# Nanobody design against the flagellar protein FliJ

Target, bacterial FliJ: MPFAYRLEKVLKYRIQQRDDQINVVTAAMNEVARIQAEIDKKVNEVRIVQRNKRTAPHVMLESYDKYLQHLYELIQQLEEEKQKAIEILEQEKEKLKEMEKAVKVLEKHKEKARERYLEEEKRLEMKRLDEVASQKYFAKMQVKKEEELTELTEEERRLLNDGQ

Starting binder, a 116-residue nanobody: QVQLVESGGGLVRTGGSLRLSCAASGSTLRGKLVKWYRQAPGLQREWIATILPRDLTDYASSVEGRFTGSRENEETVYLYLNNLEPEDTAVYYCEVKLRARGPSYWGQGTQVTVSS

Structure prediction before any mutation:
């Protein structure tokens, strides 16, 4: 009988749950990266605006300052969003860690079950071979006994026949 | 709630240097926008520096090249005042928003006096 793991459906379910959680973690990582890219964009824009301000006409300086303050506030908002996204990512990573442990528990349980099955198969095969060896030994002894009886000398054969 | 404490002010001669600090009690300044202002007697409070997250700074033209802001740890922001002039005499304040859309927090101020 081939090996059939009793909890195979539960194992497959746990693997699917783990794989789904990997996608959730990846999406969370992508969200952090998306926010970081927005921050980098705004930081670069600040540098450009600051450089342009240095050569701007006096009448424009108030407009530059207002725009820079706006960019500074956006950067702080994005940093806050990034921190929240990182917290979410860490939470989802912890969930994945627990799911990986749950999968490993059943994988180890399955491997032990396979080992027991293989040991029982081996025990049964050794029992079968012992039975075959015993049958061969018994048959070999019968043939040898018959050969010993047929090695009578001609004189001895004659004696058995004359009797009487 | 959260309190800001400025320190490092004092009396210095023209051409001298001081290091001001802005420390938040019970909170971190990491990722927070920190602004420095000063107020001379009889004048309105004047913005002089903004220290942003990362390595960004912005300065008023009156102090650019002479003042340098930095973040040396997560609880304190510094403003280095170099080549001080008598016109720099003022009470210096820091302002922090702990959340971008939240209230501003101010310190009590630290006095800087520059003598001839």

The site lay on FliJ's helices, between Q36 and K82. The binder's CDR1 met target Q69, Y72 and Q76, and its CDR3 met Q76, Q77 and E80. CDR2 reached from target Q36, V43, V46 and Q50 across to Y72 and E79. Residues are numbered sequentially along each chain, not by an antibody scheme.

All structures and effects on binding described here were computed, not measured.

1. The first candidate combined R54F, D58R, R99G and A100G. Binder R54 had hydrogen-bonded to target Q36 and formed a salt bridge with E79, close to the like-charged K82. Binder D58 had hydrogen-bonded to and rested on target Y72, R99 had grazed target Q76 and E80, and A100 had touched both of those and Q77. With these swaps introduced, binding was predicted to weaken greatly. No reliable pose emerged, and the loss could not be assigned to any one swap.

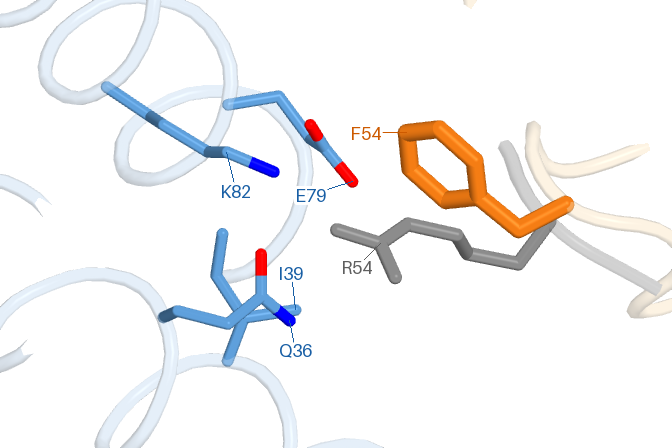
R54F laid onto the earlier pose, with the old side chain gray, the new one orange, and target Q36, I39, E79 and K82 blue. Throughout, dashed lines are the polar contacts of just the one model drawn; the text goes by what most predictions agree on, which may be fewer bonds.

2. G31I replaced a CDR1 glycine that had only brushed target Q76 and E79. The modelled binder was about as sticky as the starting design. The isoleucine lay against target E79 and E80, but a greasy group probably gained little from two acidic neighbours.

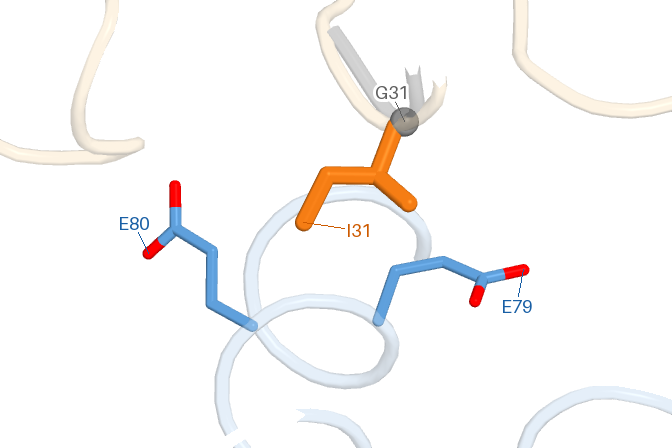
G31I with target E79 and E80.

3. R101S shortened a CDR3 residue that had made only glancing contact with target Q77. Predicted binding showed little change. The serine had no consistent partner, and the arginine had apparently contributed little in this design.

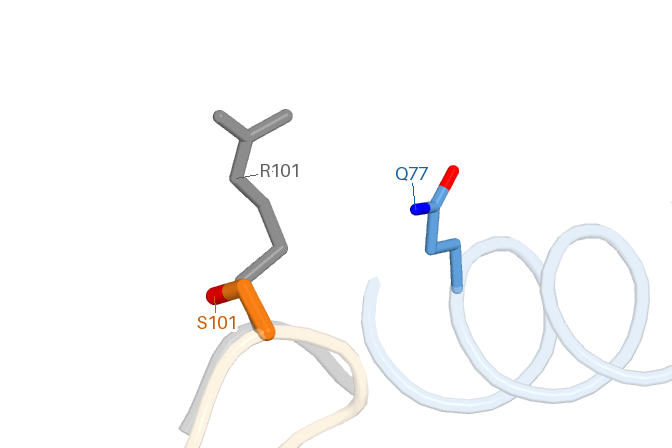
R101S with target Q77.

4. T57S removed a methyl group from a CDR2 residue whose backbone had hydrogen-bonded to target Q50. The swap left the binder's expected potency about the same. That bond persisted, as suits a main-chain contact, and binder P53 picked up contact with target I75.

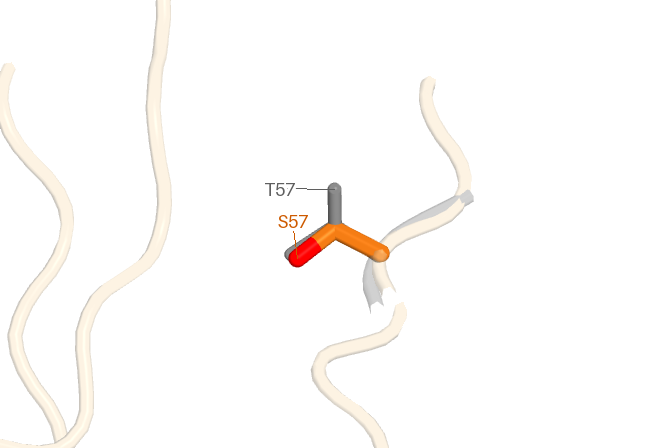
T57S, with no target residue close enough to be drawn.

5. L52Y put an aromatic ring in place of a CDR2 leucine that had rested against target Y72. With this swap, binding was predicted to be much weaker. The binder could not be placed with confidence, possibly because the space beside target Y72 was too small for a second ring.

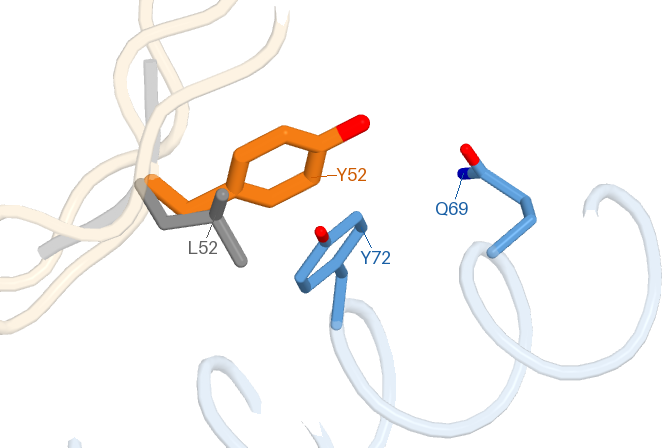
L52Y with target Q69 and Y72.

6. A100G, now on its own, trimmed a CDR3 alanine that had sat against target Q76 and Q77 and made a backbone hydrogen bond to E80. The modelled binder became less sticky, and its pose was uncertain. Glycine may have cost a useful methyl contact, loosened the loop, or both.

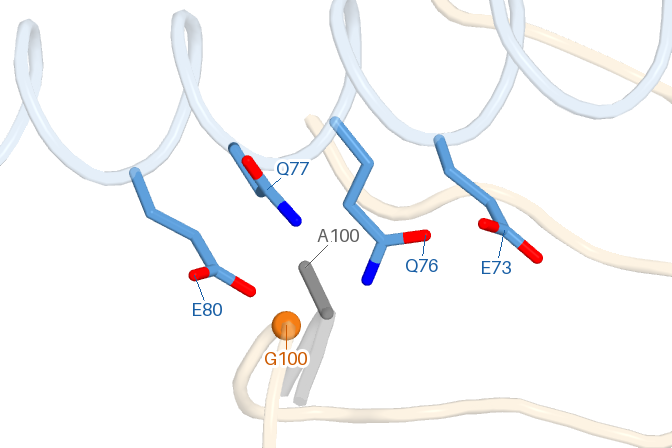
A100G with target E73, Q76, Q77 and E80.

7. T50A shrank a CDR2 threonine that had touched target Y72. The computed change in binding was negligible. Alanine still reached that ring, suggesting that a methyl was enough. Binder D58 gained a salt bridge with target K53 but also approached the like-charged D65, and these effects may have cancelled.

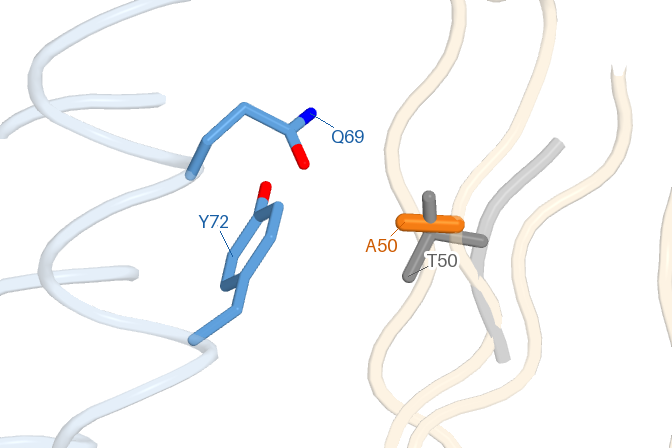
T50A with target Q69 and Y72.

8. L52R exchanged the CDR2 leucine beside target Y72 for a long, positive side chain. It made the binder far less potent in the prediction, with no dependable pose. As with tyrosine, crowding was a plausible cause, perhaps compounded by burying a charge.

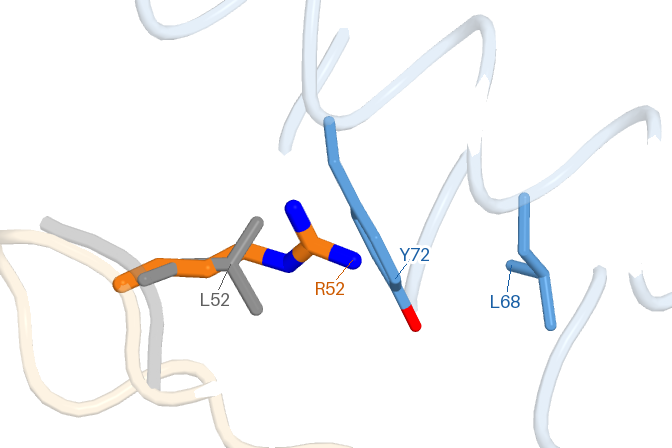
L52R laid onto the earlier pose, with target L68 and Y72.

9. L33N, still on the starting design, replaced a CDR1 leucine that had leaned on target Y72 and made a backbone hydrogen bond to Q76. With asparagine introduced, predicted binding improved greatly. N33 kept that bond, added hydrogen bonds to target Q76 and the backbone of Y72, and packed against Q76. Elsewhere, binder R54 gained contact with target V43, while binder T50 lost contact with target Y72. The small amide probably satisfied polar groups that leucine could only cover. This became the best design so far.

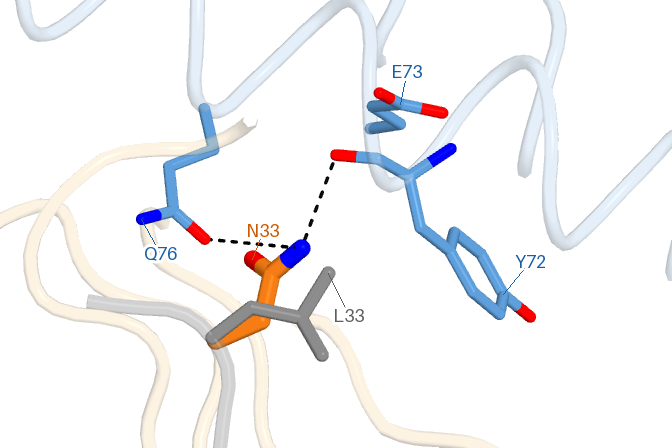
L33N with target Y72, E73 and Q76.

10. This candidate combined N33T and K35E in CDR1 with P53Y and D58Q in CDR2. N33 had hydrogen-bonded to target Y72 and Q76, K35 had grazed target Q69, P53 had touched target E79, and D58 had bonded to and rested on target Y72. The modelled binder was far less sticky than the best design so far. No trustworthy pose remained. Disrupted hydrogen bonds around target Y72 were one possible cause, but no swap was isolated.

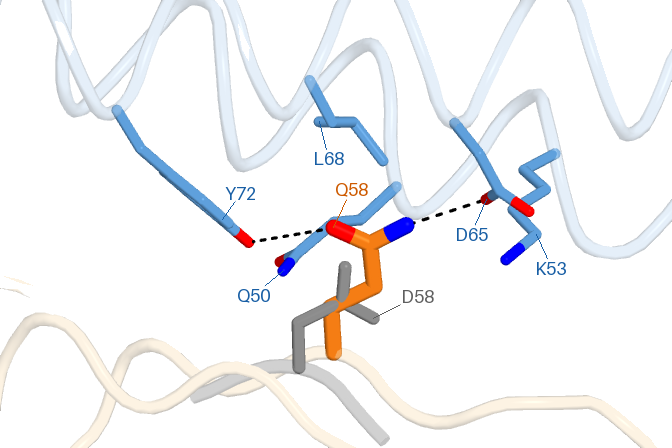
D58Q with target Q50, K53, D65, L68 and Y72.

11. P53I replaced the CDR2 proline that had lain against target E79. Predicted binding was essentially unchanged, and the swap was not kept. Isoleucine reached target V43 and I75 as well as E79, while binder N33 lost its packing on target Q76, which may have offset the wider contact.

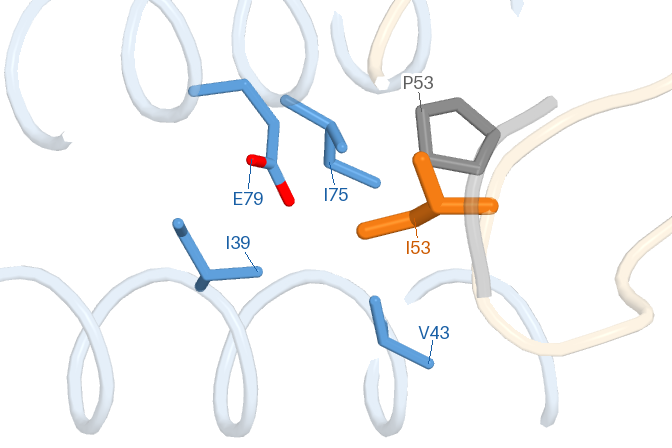
P53I with target I39, V43, I75 and E79.

12. K35S, P53I, R54Y and T57L came together. K35 had skimmed target Q69, and P53 had touched target E79. R54 by now formed a salt bridge with target D40 and lay on V43, while the T57 backbone bonded to target Q50. The swaps raised the binder's expected potency. Y54 spread over target I39, V43, I75 and E79, hydrogen-bonded to E79 and K82, and made a backbone bond to R47. I53 met target I75 and E79, L57 kept the backbone bond, and S35 had no lasting contact. Binder N33 again lost its packing on target Q76. Tyrosine plausibly suited this hydrophobic patch with a charged rim, though the gain belonged to the set. All four swaps were carried forward.

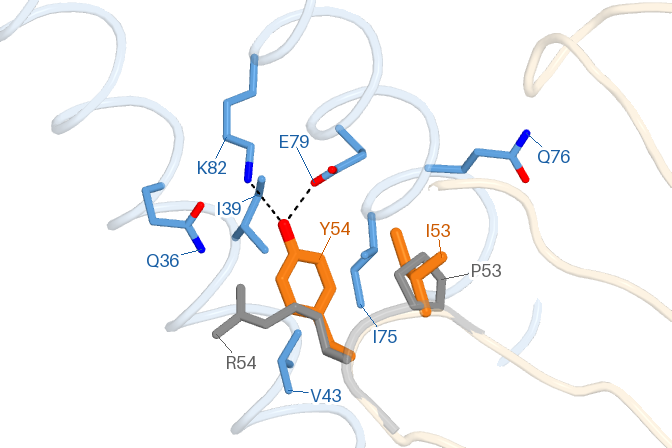
R54Y and P53I with target Q36, I39, V43, I75, Q76, E79 and K82.

13. N33L restored the original CDR1 leucine where asparagine had hydrogen-bonded to target Q76 and the backbone of Y72. With leucine back, binding was predicted to fall far below that of the best design so far. L33 touched target Y72, E73 and Q76 but made no hydrogen bonds, and binder Y54 lost its contacts with target R47, I75 and K82. Binder T50 regained target Y72, and binder D58 paired with target K53 while nearing D65. The reversal supported the inference that position 33 depended on hydrogen bonding more than on packing.

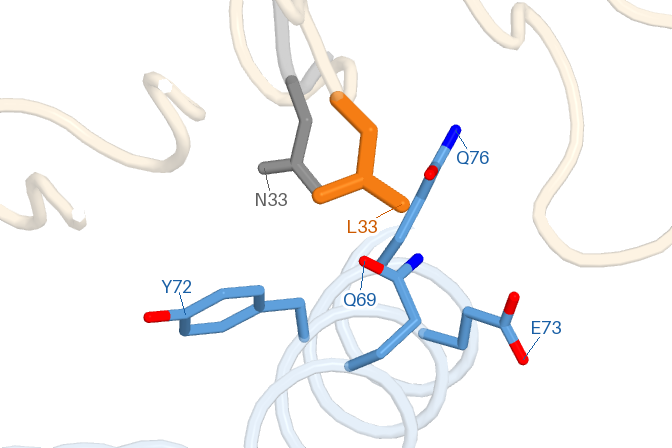
N33L with target Q69, Y72, E73 and Q76.

14. T28S altered a CDR1 threonine that had no stable contact with FliJ. The modelled binder was not appreciably more or less sticky. Serine found no partner either, consistent with a position outside the interface.

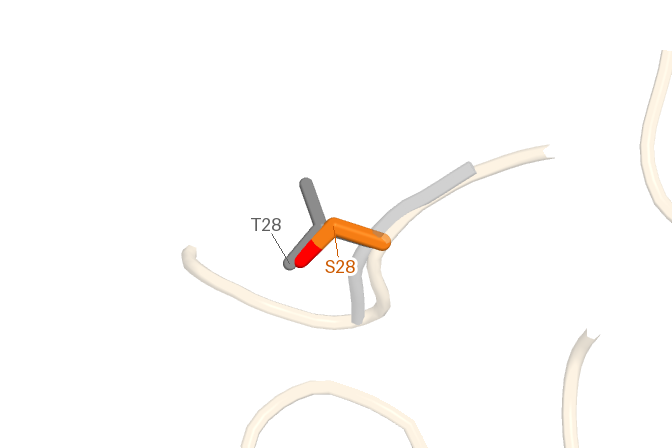
T28S, with no target residue close enough to be drawn.

15. This candidate carried I53R, Y54W and L57S in CDR2 and A100N in CDR3. I53 had touched target I75 and E79, and Y54 had covered the hydrophobic patch and bonded to its rim. The L57 backbone had held target Q50, and A100 had met target Q76, Q77 and E80. The computed change in binding was a large decrease. W54 had no steady contact, R53 lay on target V43 and paired with E79, S57 kept the backbone bond, and N100 shifted to target E73. New contacts elsewhere, including a salt bridge from binder K32 to target E80, did not compensate. Losing the tyrosine's contacts was a likely contributor, although the swaps could not be separated.

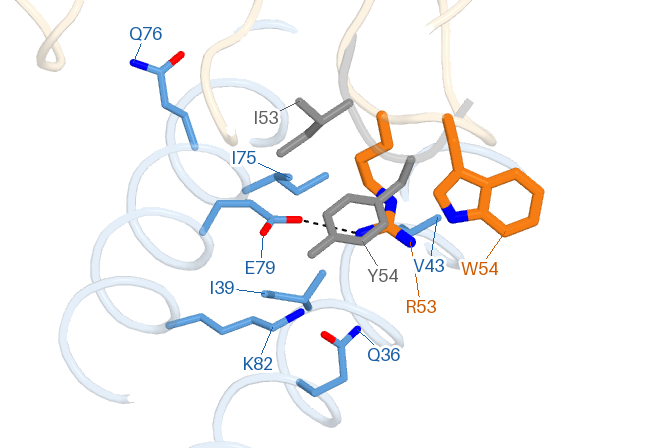
Y54W and I53R with target Q36, I39, V43, I75, Q76, E79 and K82.

16. R30S removed a CDR1 charge that had no regular partner on the target. Expected potency stayed about level with the best design so far. Serine also made no lasting contact, so there was probably little to gain or lose.

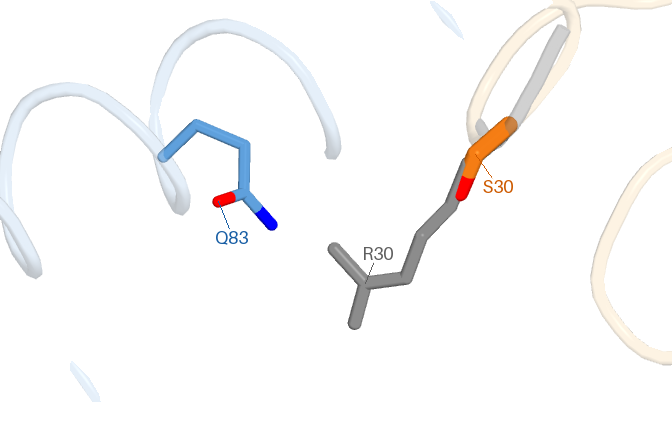
R30S with target Q83.

17. L52A cut the CDR2 leucine against target Y72 down to a methyl side chain. With this swap introduced, predicted binding improved. Alanine still touched the ring, binder N33 gained packing on target Y72 and Q76, and the binder's framework W47 met target D65. Binder Y54 and L56 lost contacts with target R47, and binder R101 lost a salt bridge with target E73. Given the tyrosine and arginine results, less bulk probably let the binder settle more snugly around target Y72. The swap was kept.

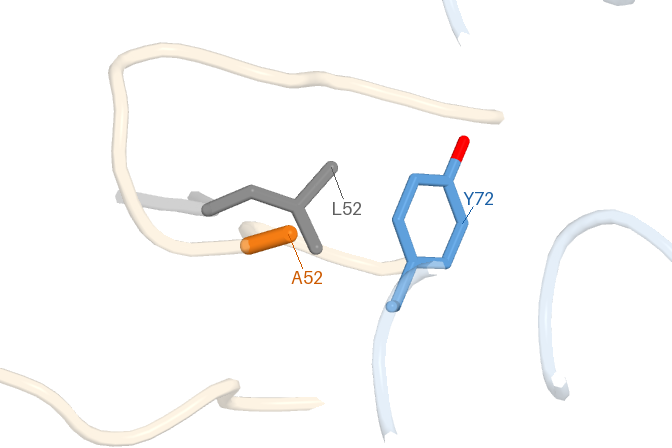
L52A with target Y72.

Candidate 17 was the best design overall. It carried L33N, K35S, L52A, P53I, R54Y and T57L, had a confidently modelled interface, and was predicted to bind far better than the start.

Final binder: QVQLVESGGGLVRTGGSLRLSCAASGSTLRGKNVSWYRQAPGLQREWIATIAIYDLLDYASSVEGRFTGSRENEETVYLYLNNLEPEDTAVYYCEVKLRARGPSYWGQGTQVTVSS

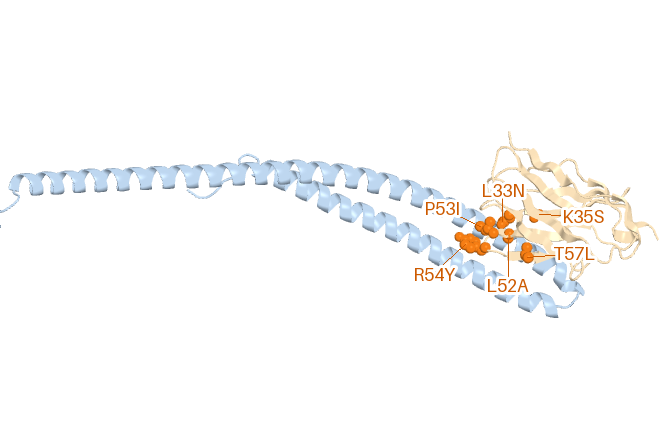
The whole final complex, with the target pale blue, the binder pale orange, and side chains that differ from the start as orange spheres.

The predictions favored a close, partly polar fit around target Y72 and Q76. The clearest preferences were a hydrogen-bonding asparagine at binder position 33 and a small side chain at 52. Binder T50 and D58 also lay against target Y72, while A100 and the K97 backbone held CDR3 against target Q76. The target's hydrophobic patch at I39, V43, V46 and I75 was covered by binder I53, Y54 and L56, with the tyrosine also bonding to target E79 and K82, although support for Y54 came only from combined swaps.

Binder position 57 held target Q50 through its backbone with every side chain tried, and single swaps at binder positions 28, 30, 31, 50 and 101 made little predicted difference. The predictions argued against leucine at 33, tyrosine or arginine at 52, and glycine at 100. Less certainly, they disfavored phenylalanine or tryptophan at 54, which appeared only in combinations that fared poorly.